# Mutating a nanobody against a fungal DUF427 protein

The surface this nanobody covers on its target, a DUF427 domain-containing protein from Dikarya, consists of β-strands and adjoining loops, with exposed valines lying among charged side chains.

Target sequence: MSCATAKIGKTVLAKTDQWECVEGNVYFPRSSLQDSTGAFSLVKCDASTHCPWKGKASYYDIVIAETETVISEAAWYYEEPYKAAQNIKDYIAFYKNKVDVVVVVE

Starting nanobody: QVQLVESGGGLVQSGDSLRLSCTASGRDIDIPVMGWYRQAPGKRRELVADIGRRGRIKYADSVKGRFTISRDNTKDTVYLQMNSLKPEDTAVYYCNAIDLRYAYKYWGKGTQVTVSS

Co-folded model of the target and the binder:
């Protein structure tokens, strides 16, 4: 059973058996986010970047409720990707130096 | 919307102290974290300190022992006491607040701190 998981410490941010992998980054569907538990929040920040073929990326900080820890600019998504990147529209990717992203393929 | 009102910047000499304050206001705000960032010319904006509603505090290594952050939760006000200021502390200091009601990170307009040698 294949599974992708994103965590910070013991806090699970996302877990799914369906994801996209683009340029070595794991893109999680929004339905896989565990944000309804109240253990963390995704907080939109002003940062953005531009990719010539994917489009404009928007960014989140991650706030861990228990510790009140803020992980700045830790995740990104494409709200309006260009045609070639429609498969990751609104999916969320996490920086691996800030978030523990593990993929198990069986 | 959250509005952030900053005060307390200025021009001082090396070794002096300054105290910054910033008040967050708005309808139905929920502000678990407030803090201070700074940006010197030609550099990226960097965290100076932040403070959680329940008292968790984080400092940048460059300011530990010299700066003290505090907050008054009844007024949604954050303070930064800056002691033993150095020329490398010269920057625009920005108040920052995280509002969970709207899931957004807000910034003040910034206040200049200049430390002459």
């Amino acid at each position: 059973m294949s599974c992708a998981t994103a965590k910070i410490g013991k806090t699970v941010l996302a877990k799914t058996d369906q994801w996209e992998c683009v340029e070595g980054n794991v893109y999680f569907p929004r339905s896989s986010l565990q944000d309804s538990t109240g253990a963390f929040s995704l907080v939109k920040c002003d940062a953005s970047t531009h990719c010539p073929w994917k489009g404009k990326a928007s960014y989140y900080d991650i706030v861990i409720a228990e510790t009140e820890t803020v992980i700045s600019e830790a995740a990104w998504y494409y709200e309006e990707p260009y045609k070639a990147a429609q498969n990751i529209k609104d999916y969320i990717a996490f920086y691996k130096n800030k978030v523990d992203v593990v993929v198990v393929v069986e | 919307q959250v509005q952030l009102v900053e005060s307390g910047g200025g021009l001082v000499q090396s070794g002096d102290s300054l105290r910054l304050s910033c008040t967050a206001s708005g309808r139905d705000i929920d502000i678990p974290v407030m803090g201070w960032y700074r940006q010197a010319p030609g550099k990226r904006r960097e965290l100076v300190a932040d403070i959680g509603r329940r008292g968790r505090i984080k400092y940048a290594d460059s300011v530990k022992g010299r700066f003290t952050i505090s907050r008054d939760n009844t007024k949604d006000t954050v303070y930064l006491q800056m002691n033993s200021l150095k020329p490398e502390d010269t920057a625009v200091y920005y108040c920052n607040a995280i509002d969970l009601r709207y899931a957004y990170k807000y910034w003040g307009k910034g206040t200049q701190v200049t430390v002459s040698s």

Numbering runs sequentially along each chain, with no antibody scheme. Structures and binding outcomes are all computed, and none has experimental backing. Each mutant is built on and compared with the baseline, the best design so far. All mutations are in the nanobody, and target residues are labelled as such.

## 1. V33T/R54V/I98G

V33 in CDR1 rests against target V70, and I98 in CDR3 covers target V43, V63 and V70. In CDR2, R54 hydrogen-bonds to the backbone of target A65 and E66, and holds target E68 through packing, a salt bridge and a backbone hydrogen bond.

The variant shows far poorer predicted binding, with no reliable complex to inspect. Stripping hydrophobic cover from the valines while removing a charge pair is plausibly too much at once. The start remains the baseline.

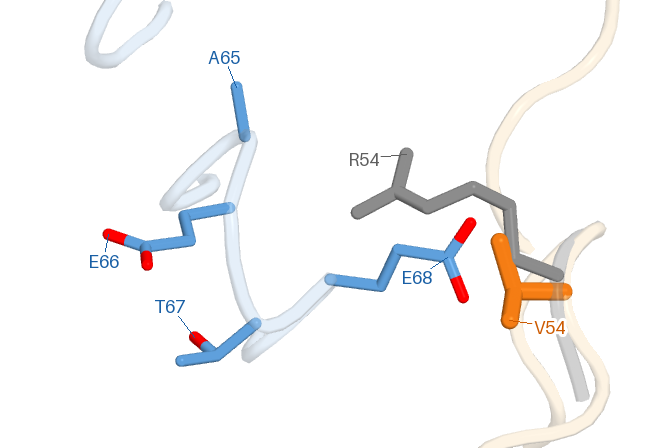
R54V laid onto the baseline pose near target A65 to E68, with the old side chain gray, the new one orange and target residues blue. Only one of the repeated predictions is pictured each time, with dashes for its possible hydrogen bonds; the description keeps to bonds found in a majority of the models.

## 2. P32R/R53N/K105E

P32 in CDR1 grazes target E68, to which R53 in CDR2 makes a backbone hydrogen bond. K105 in CDR3 pairs backbones with target K44, lies against target C45 and D61, and salt-bridges the latter.

Predicted recognition of the target is far poorer, and the mutant is dropped. No dependable pose emerges, but I suspect K105E, which would put like charges together at target D61.

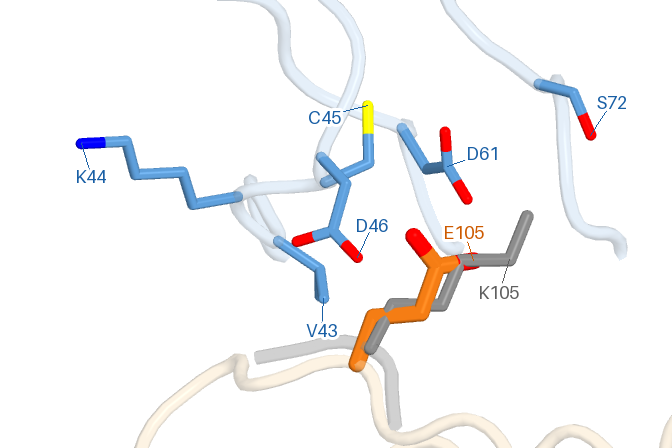
K105E laid onto the baseline pose near target K44, C45 and D61.

## 3. R54L/R56S

R54 engages target A65, E66 and E68, while its CDR2 neighbor R56 hydrogen-bonds to the backbone of target T67.

This mutant classifies as strongly affinity-reducing in prediction and is discarded. Its placement is uncertain. Losing both arginines beside an acidic loop probably costs hydrogen bonding and charge attraction.

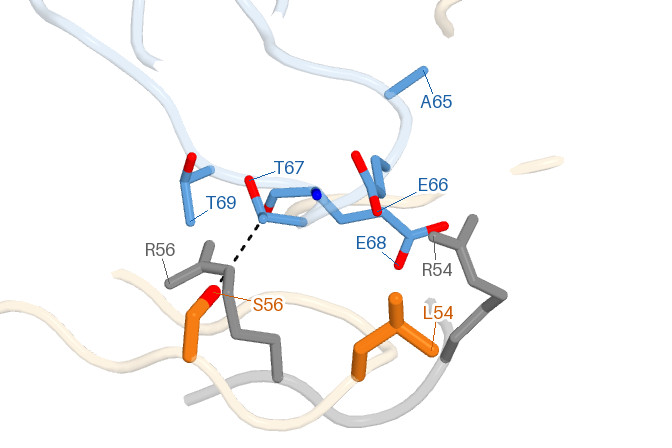
R54L and R56S with target A65 to T69.

## 4. G52A/R54I

G52 in CDR2 only brushes target E68, and R54 supplies the polar network around that residue.

The predicted verdict is a much improved binder, and it becomes the baseline. A52 now sits against target E68, while I54 packs along target T67 and E68 and keeps the backbone hydrogen bond. Binder P32 also closes onto that glutamate, and R53 takes over the salt bridge. The likely gain is snugger packing with the charge still paired. The earlier failures at 54 came with other mutations, so they don't establish that only isoleucine fits.

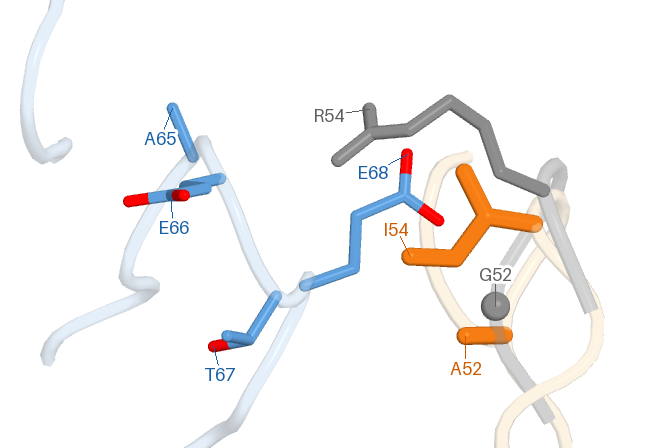
R54I and G52A with target A65 to E68.

## 5. V33I/I98Y

V33 contacts target V70, and I98 covers target V43, V63 and V70.

Relative to the baseline, this pair weakens the predicted association and is not kept. I33 reaches target E68 and T69 as well as V70, and Y98 adds packing and a hydrogen bond to target D61. However, binder A103 and K105 lose their backbone pairing with target K44, and Y104 stops leaning on it. The extra bulk may displace CDR3, though neither mutation can be blamed individually.

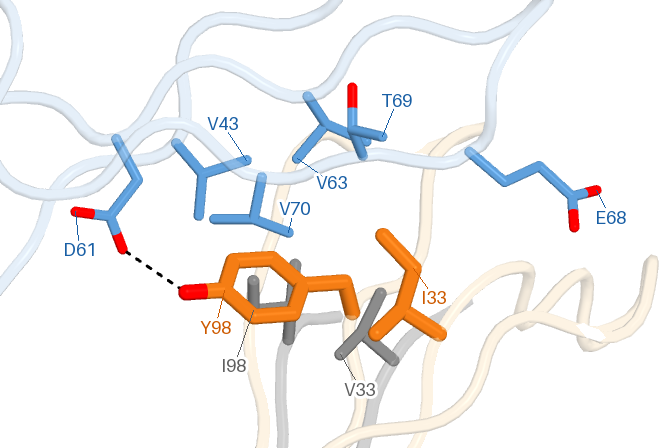
I98Y and V33I with target V43, D61, V63 and E68 to V70.

## 6. V33I/L100V/A103I

V33 meets target V70. In CDR3, L100 skims target S41 and V43, and A103 pairs backbones with target K44.

The prediction is that these mutations may render the binder far less potent, so the baseline stands. I33 contacts target E68 and V70, V100 stays peripheral, and I103 meets target V43, but the K44 backbone pairing disappears. V33I is shared with the previous mutant, hinting that position 33 has little spare room.

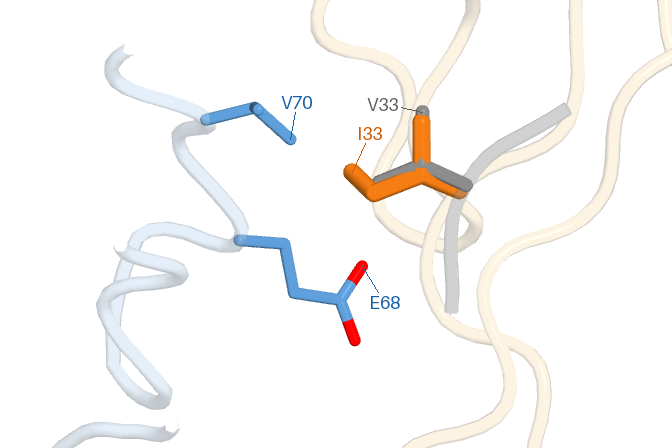
V33I with target E68 and V70.

## 7. I98Y/L100V/Y102R

I98 covers the target valines, L100 lightly meets target S41 and V43, and Y102 in CDR3 has no consistent contact.

The variant shows better predicted binding, and all three mutations carry forward. Y98 keeps the valine contacts while packing and hydrogen-bonding with target D61. V100 settles against target S41 and V63, K105 gains target V43, and R102 makes no lasting contact. Tyrosine plausibly suits a hydrophobic patch with an acidic rim. The backbone pairing with target K44 goes here too, so that loss alone cannot explain the previous two results.

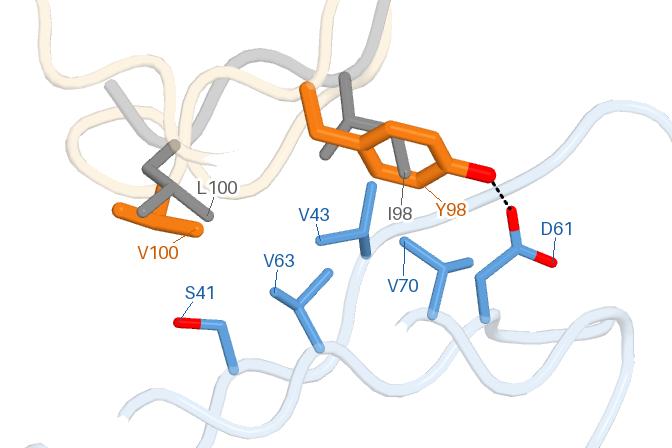
I98Y and L100V with target S41, V43, D61, V63 and V70.

## 8. Y98L/V100S/Y104F

Y98 spans the valines and target D61, V100 contacts target S41 and V63, and Y104 in CDR3 now only grazes target V43.

Modelled recognition is far poorer, and the mutant is rejected. No trustworthy pose results. Leucine cannot replace the tyrosine's hydrogen bond, and serine offers less hydrophobic surface, so both may contribute.

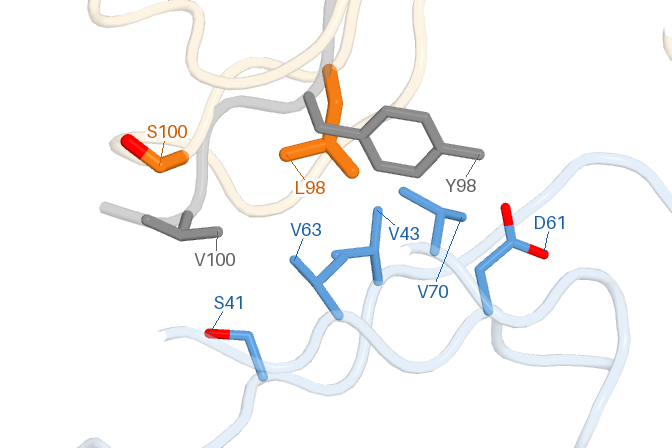
Y98L and V100S with target S41, V43, D61, V63 and V70.

## 9. P32A/Y98I/Y104D

P32 lies against target E68, Y98 links the valines to target D61, and Y104 brushes target V43.

The predicted class is affinity-reducing, leaving the baseline unchanged. A32 still meets target E68, D104 salt-bridges target K44, and A103 regains its backbone pairing there. I98 covers the valines but misses target D61, suggesting that the recovered K44 contacts don't make up for the tyrosine.

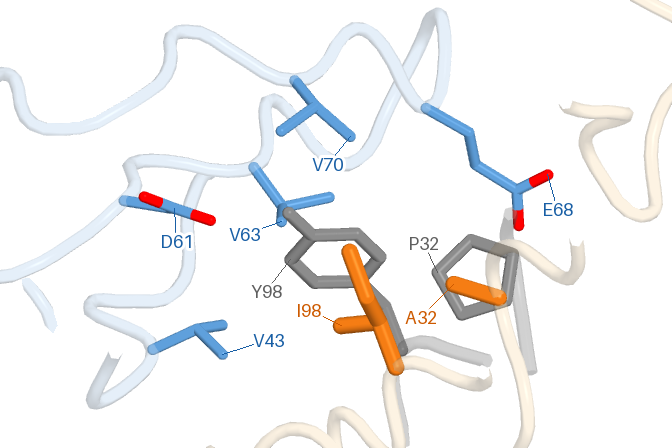
Y98I and P32A with target V43, D61, V63, E68 and V70.

## 10. R53L/Y98L/K105L

R53 holds target E68 by a salt bridge and a backbone hydrogen bond. Y98 covers the valines and bonds to target D61, which K105 salt-bridges while contacting target V43 and C45.

The computed verdict is a badly impaired binder, which is set aside. There is no credible pose, probably because leucines leave both target carboxylates without their polar side-chain partners.

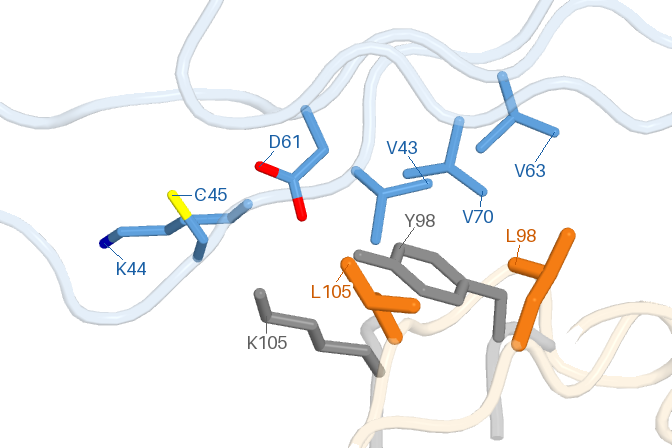
Y98L and K105L with target V43 to C45, D61, V63 and V70.

## 11. R53G/Y104W

R53 pairs with target E68, and Y104 sits loosely near target V43.

Against the baseline, this greatly weakens the predicted association and is not adopted. G53 retains the backbone hydrogen bond but cannot form the salt bridge. W104 leans on target K44, while K105 slips off target V43. The missing charge pair is a likely cause, although the tryptophan may contribute.

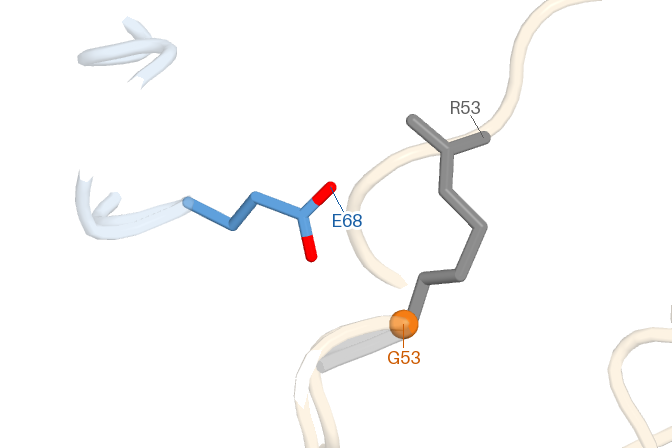
R53G with target E68.

## 12. P32R/R53K/K105L

P32 and R53 flank target E68, and K105 contacts target V43, C45 and D61.

This combination is expected to leave the binder far less potent, so it goes no further. The pose shifts, and R32 salt-bridges target E68 while K53 keeps only the backbone bond. L105 lies against target D61 and V70, and Y98 loses target V43 and D61. The lysine at 105 may help hold CDR3 in register.

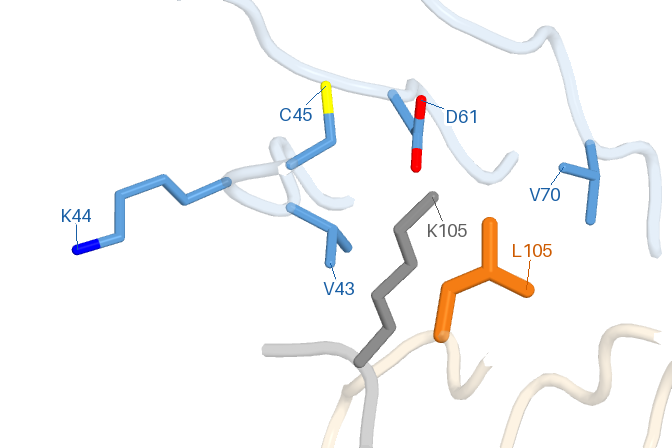
K105L with target V43 to C45, D61 and V70.

## 13. R56Q/K105R

R56 hydrogen-bonds to the backbone of target T67, and K105 combines its salt bridge to target D61 with packing against target V43 and C45.

The variant shows poorer predicted binding and is dropped. Q56 merely grazes target T67 and T69, while R105 keeps the salt bridge without the packing. Charge alone seems insufficient at 105, but the lost bond at 56 could equally explain the decline.

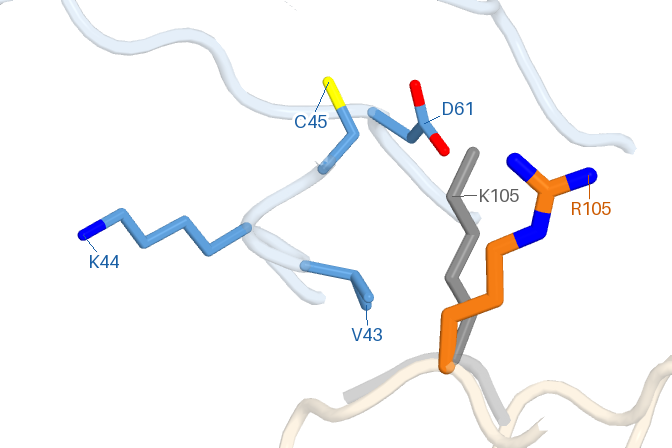
K105R with target V43 to C45 and D61.

## 14. A52V/Y104T/K105Y

In this baseline, A52 only lightly meets target E68 and Y104 grazes target V43. K105 pairs with target D61.

Predicted recognition is far poorer, so the baseline holds. Without a reliable pose I can only infer causes: tyrosine removes the charge at 105, and valine may crowd position 52.

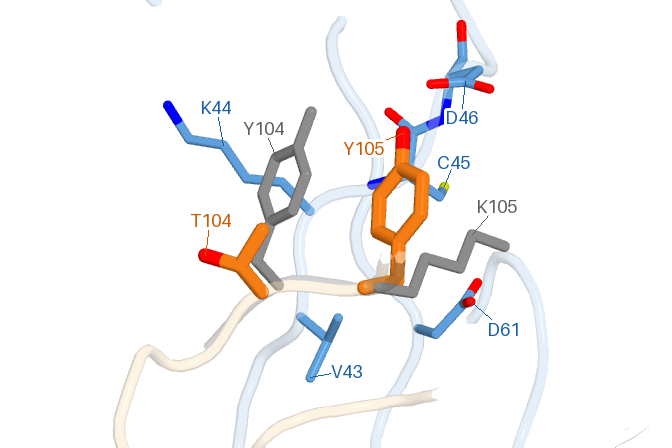
K105Y and Y104T laid onto the baseline pose near target V43 to D46 and D61.

## 15. R56F/Y98I/Y104W

R56 bonds to the backbone of target T67, Y98 spans the valines and target D61, and Y104 brushes target V43.

The mutant is classed as strongly affinity-reducing by prediction and is not retained. F56 finds no stable contact, and I98 misses target D61. W104 and A103 engage target K44, which again apparently fails to offset polar bonds lost elsewhere.

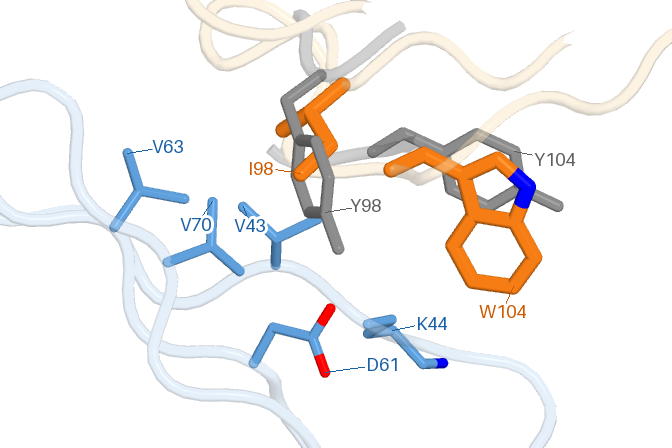
Y98I and Y104W with target V43, K44, D61, V63 and V70.

## 16. P32R/I54K/A103W

P32 contacts target E68, I54 packs along target T67 and E68, and A103 skims target L42 to K44.

The modelled verdict is a severely impaired binder, and it is rejected. R32 salt-bridges target E68, but R53 stops doing so, and K54 loses the packing against target T67. W103 reaches target D35, S41 and L42. The added positive charge seems to swap the glutamate's partner without strengthening the grip.

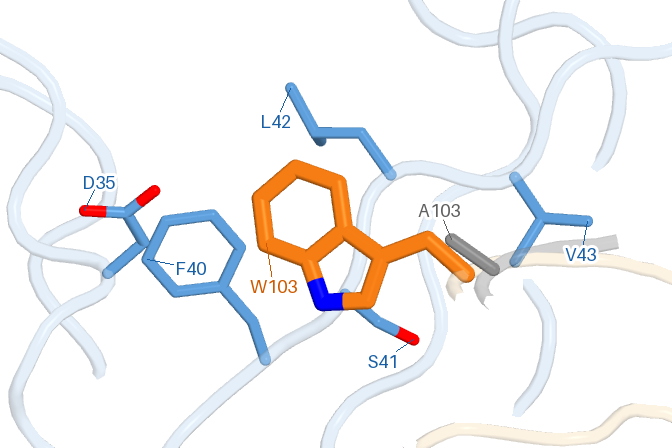
A103W with target D35 and F40 to V43.

## 17. A52M/Y104Q

A52 makes light contact with target E68, as Y104 does with target V43.

These mutations sharply weaken the predicted association relative to the baseline, which stays. M52 presses against target E68, Q104 remains peripheral, and R56 loses its bond to target T67. Methionine may be large enough to wedge CDR2 away from the target loop.

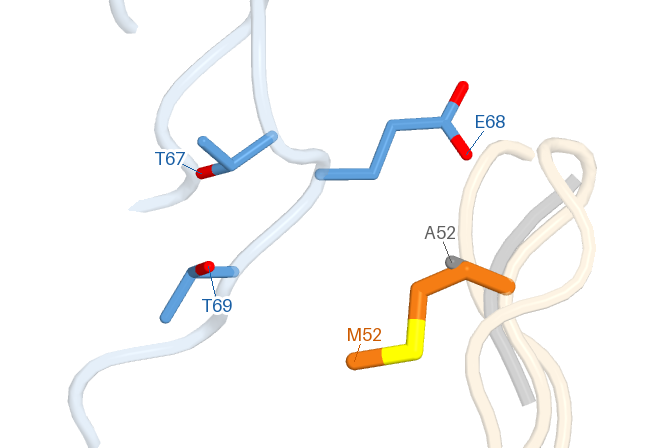
A52M with target T67 to T69.

## 18. D28G/A103I/Y104N

D28 in CDR1 has no regular contact, A103 skims target L42 to K44, and Y104 grazes target V43.

Together these may render the binder more potent, according to the prediction, and they are kept. I103 packs against target V43, N104 only brushes it, G28 makes no steady contact, and V100 loses target S41. Better cover of the valine is a plausible gain, but A103I also appears in unsuccessful mutant 6, so the contacts don't fully explain the result.

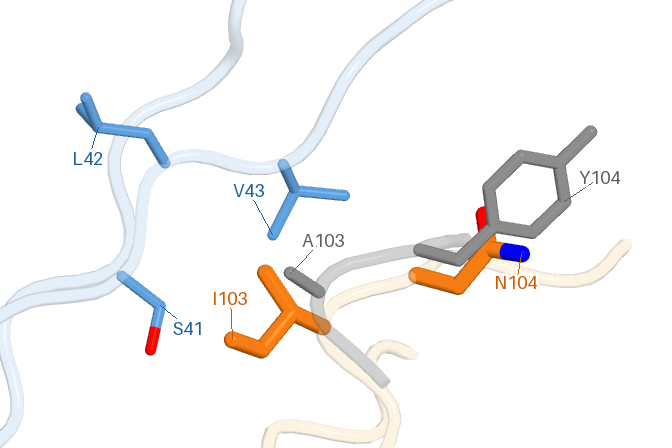
A103I and Y104N with target S41 to V43.

## The best design and what the target wants

The best design carries D28G/G52A/R54I/I98Y/L100V/Y102R/A103I/Y104N. It is predicted to bind far better than the start, with a confidently modelled interface.

Final nanobody: QVQLVESGGGLVQSGDSLRLSCTASGRGIDIPVMGWYRQAPGKRRELVADIARIGRIKYADSVKGRFTISRDNTKDTVYLQMNSLKPEDTAVYYCNAYDVRRINKYWGKGTQVTVSS

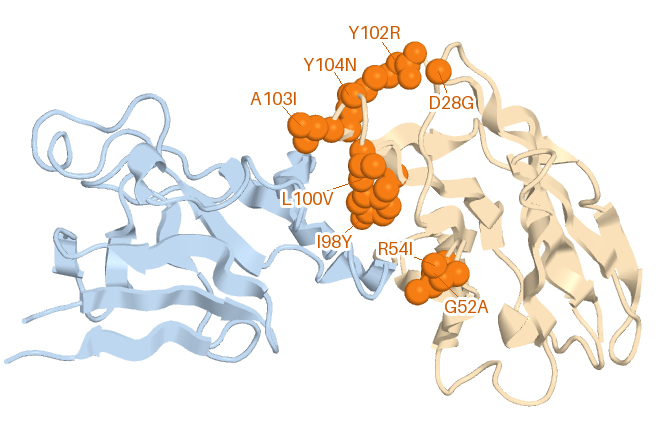
The final complex, with the target pale blue, the binder pale orange and side chains that differ from the start as orange spheres.

Around target T67 and E68, the predictions favor compact packing from binder P32, A52 and I54, with R53 supplying the salt bridge and R56 bonding to the backbone. Over target V43, V63 and V70, they favor hydrophobic cover from binder V33, Y98 and I103. Target D61 is best served by the hydroxyl of Y98 together with K105, which offers both charge and packing. Backbone pairing with target K44 appears dispensable.

The predictions argue against enlarging 33, going beyond alanine at 52, putting tryptophan at 103 or 104, and replacing R53, R56 or K105. Every mutant combines several mutations, so these preferences are inferred from combinations and no single substitution is isolated.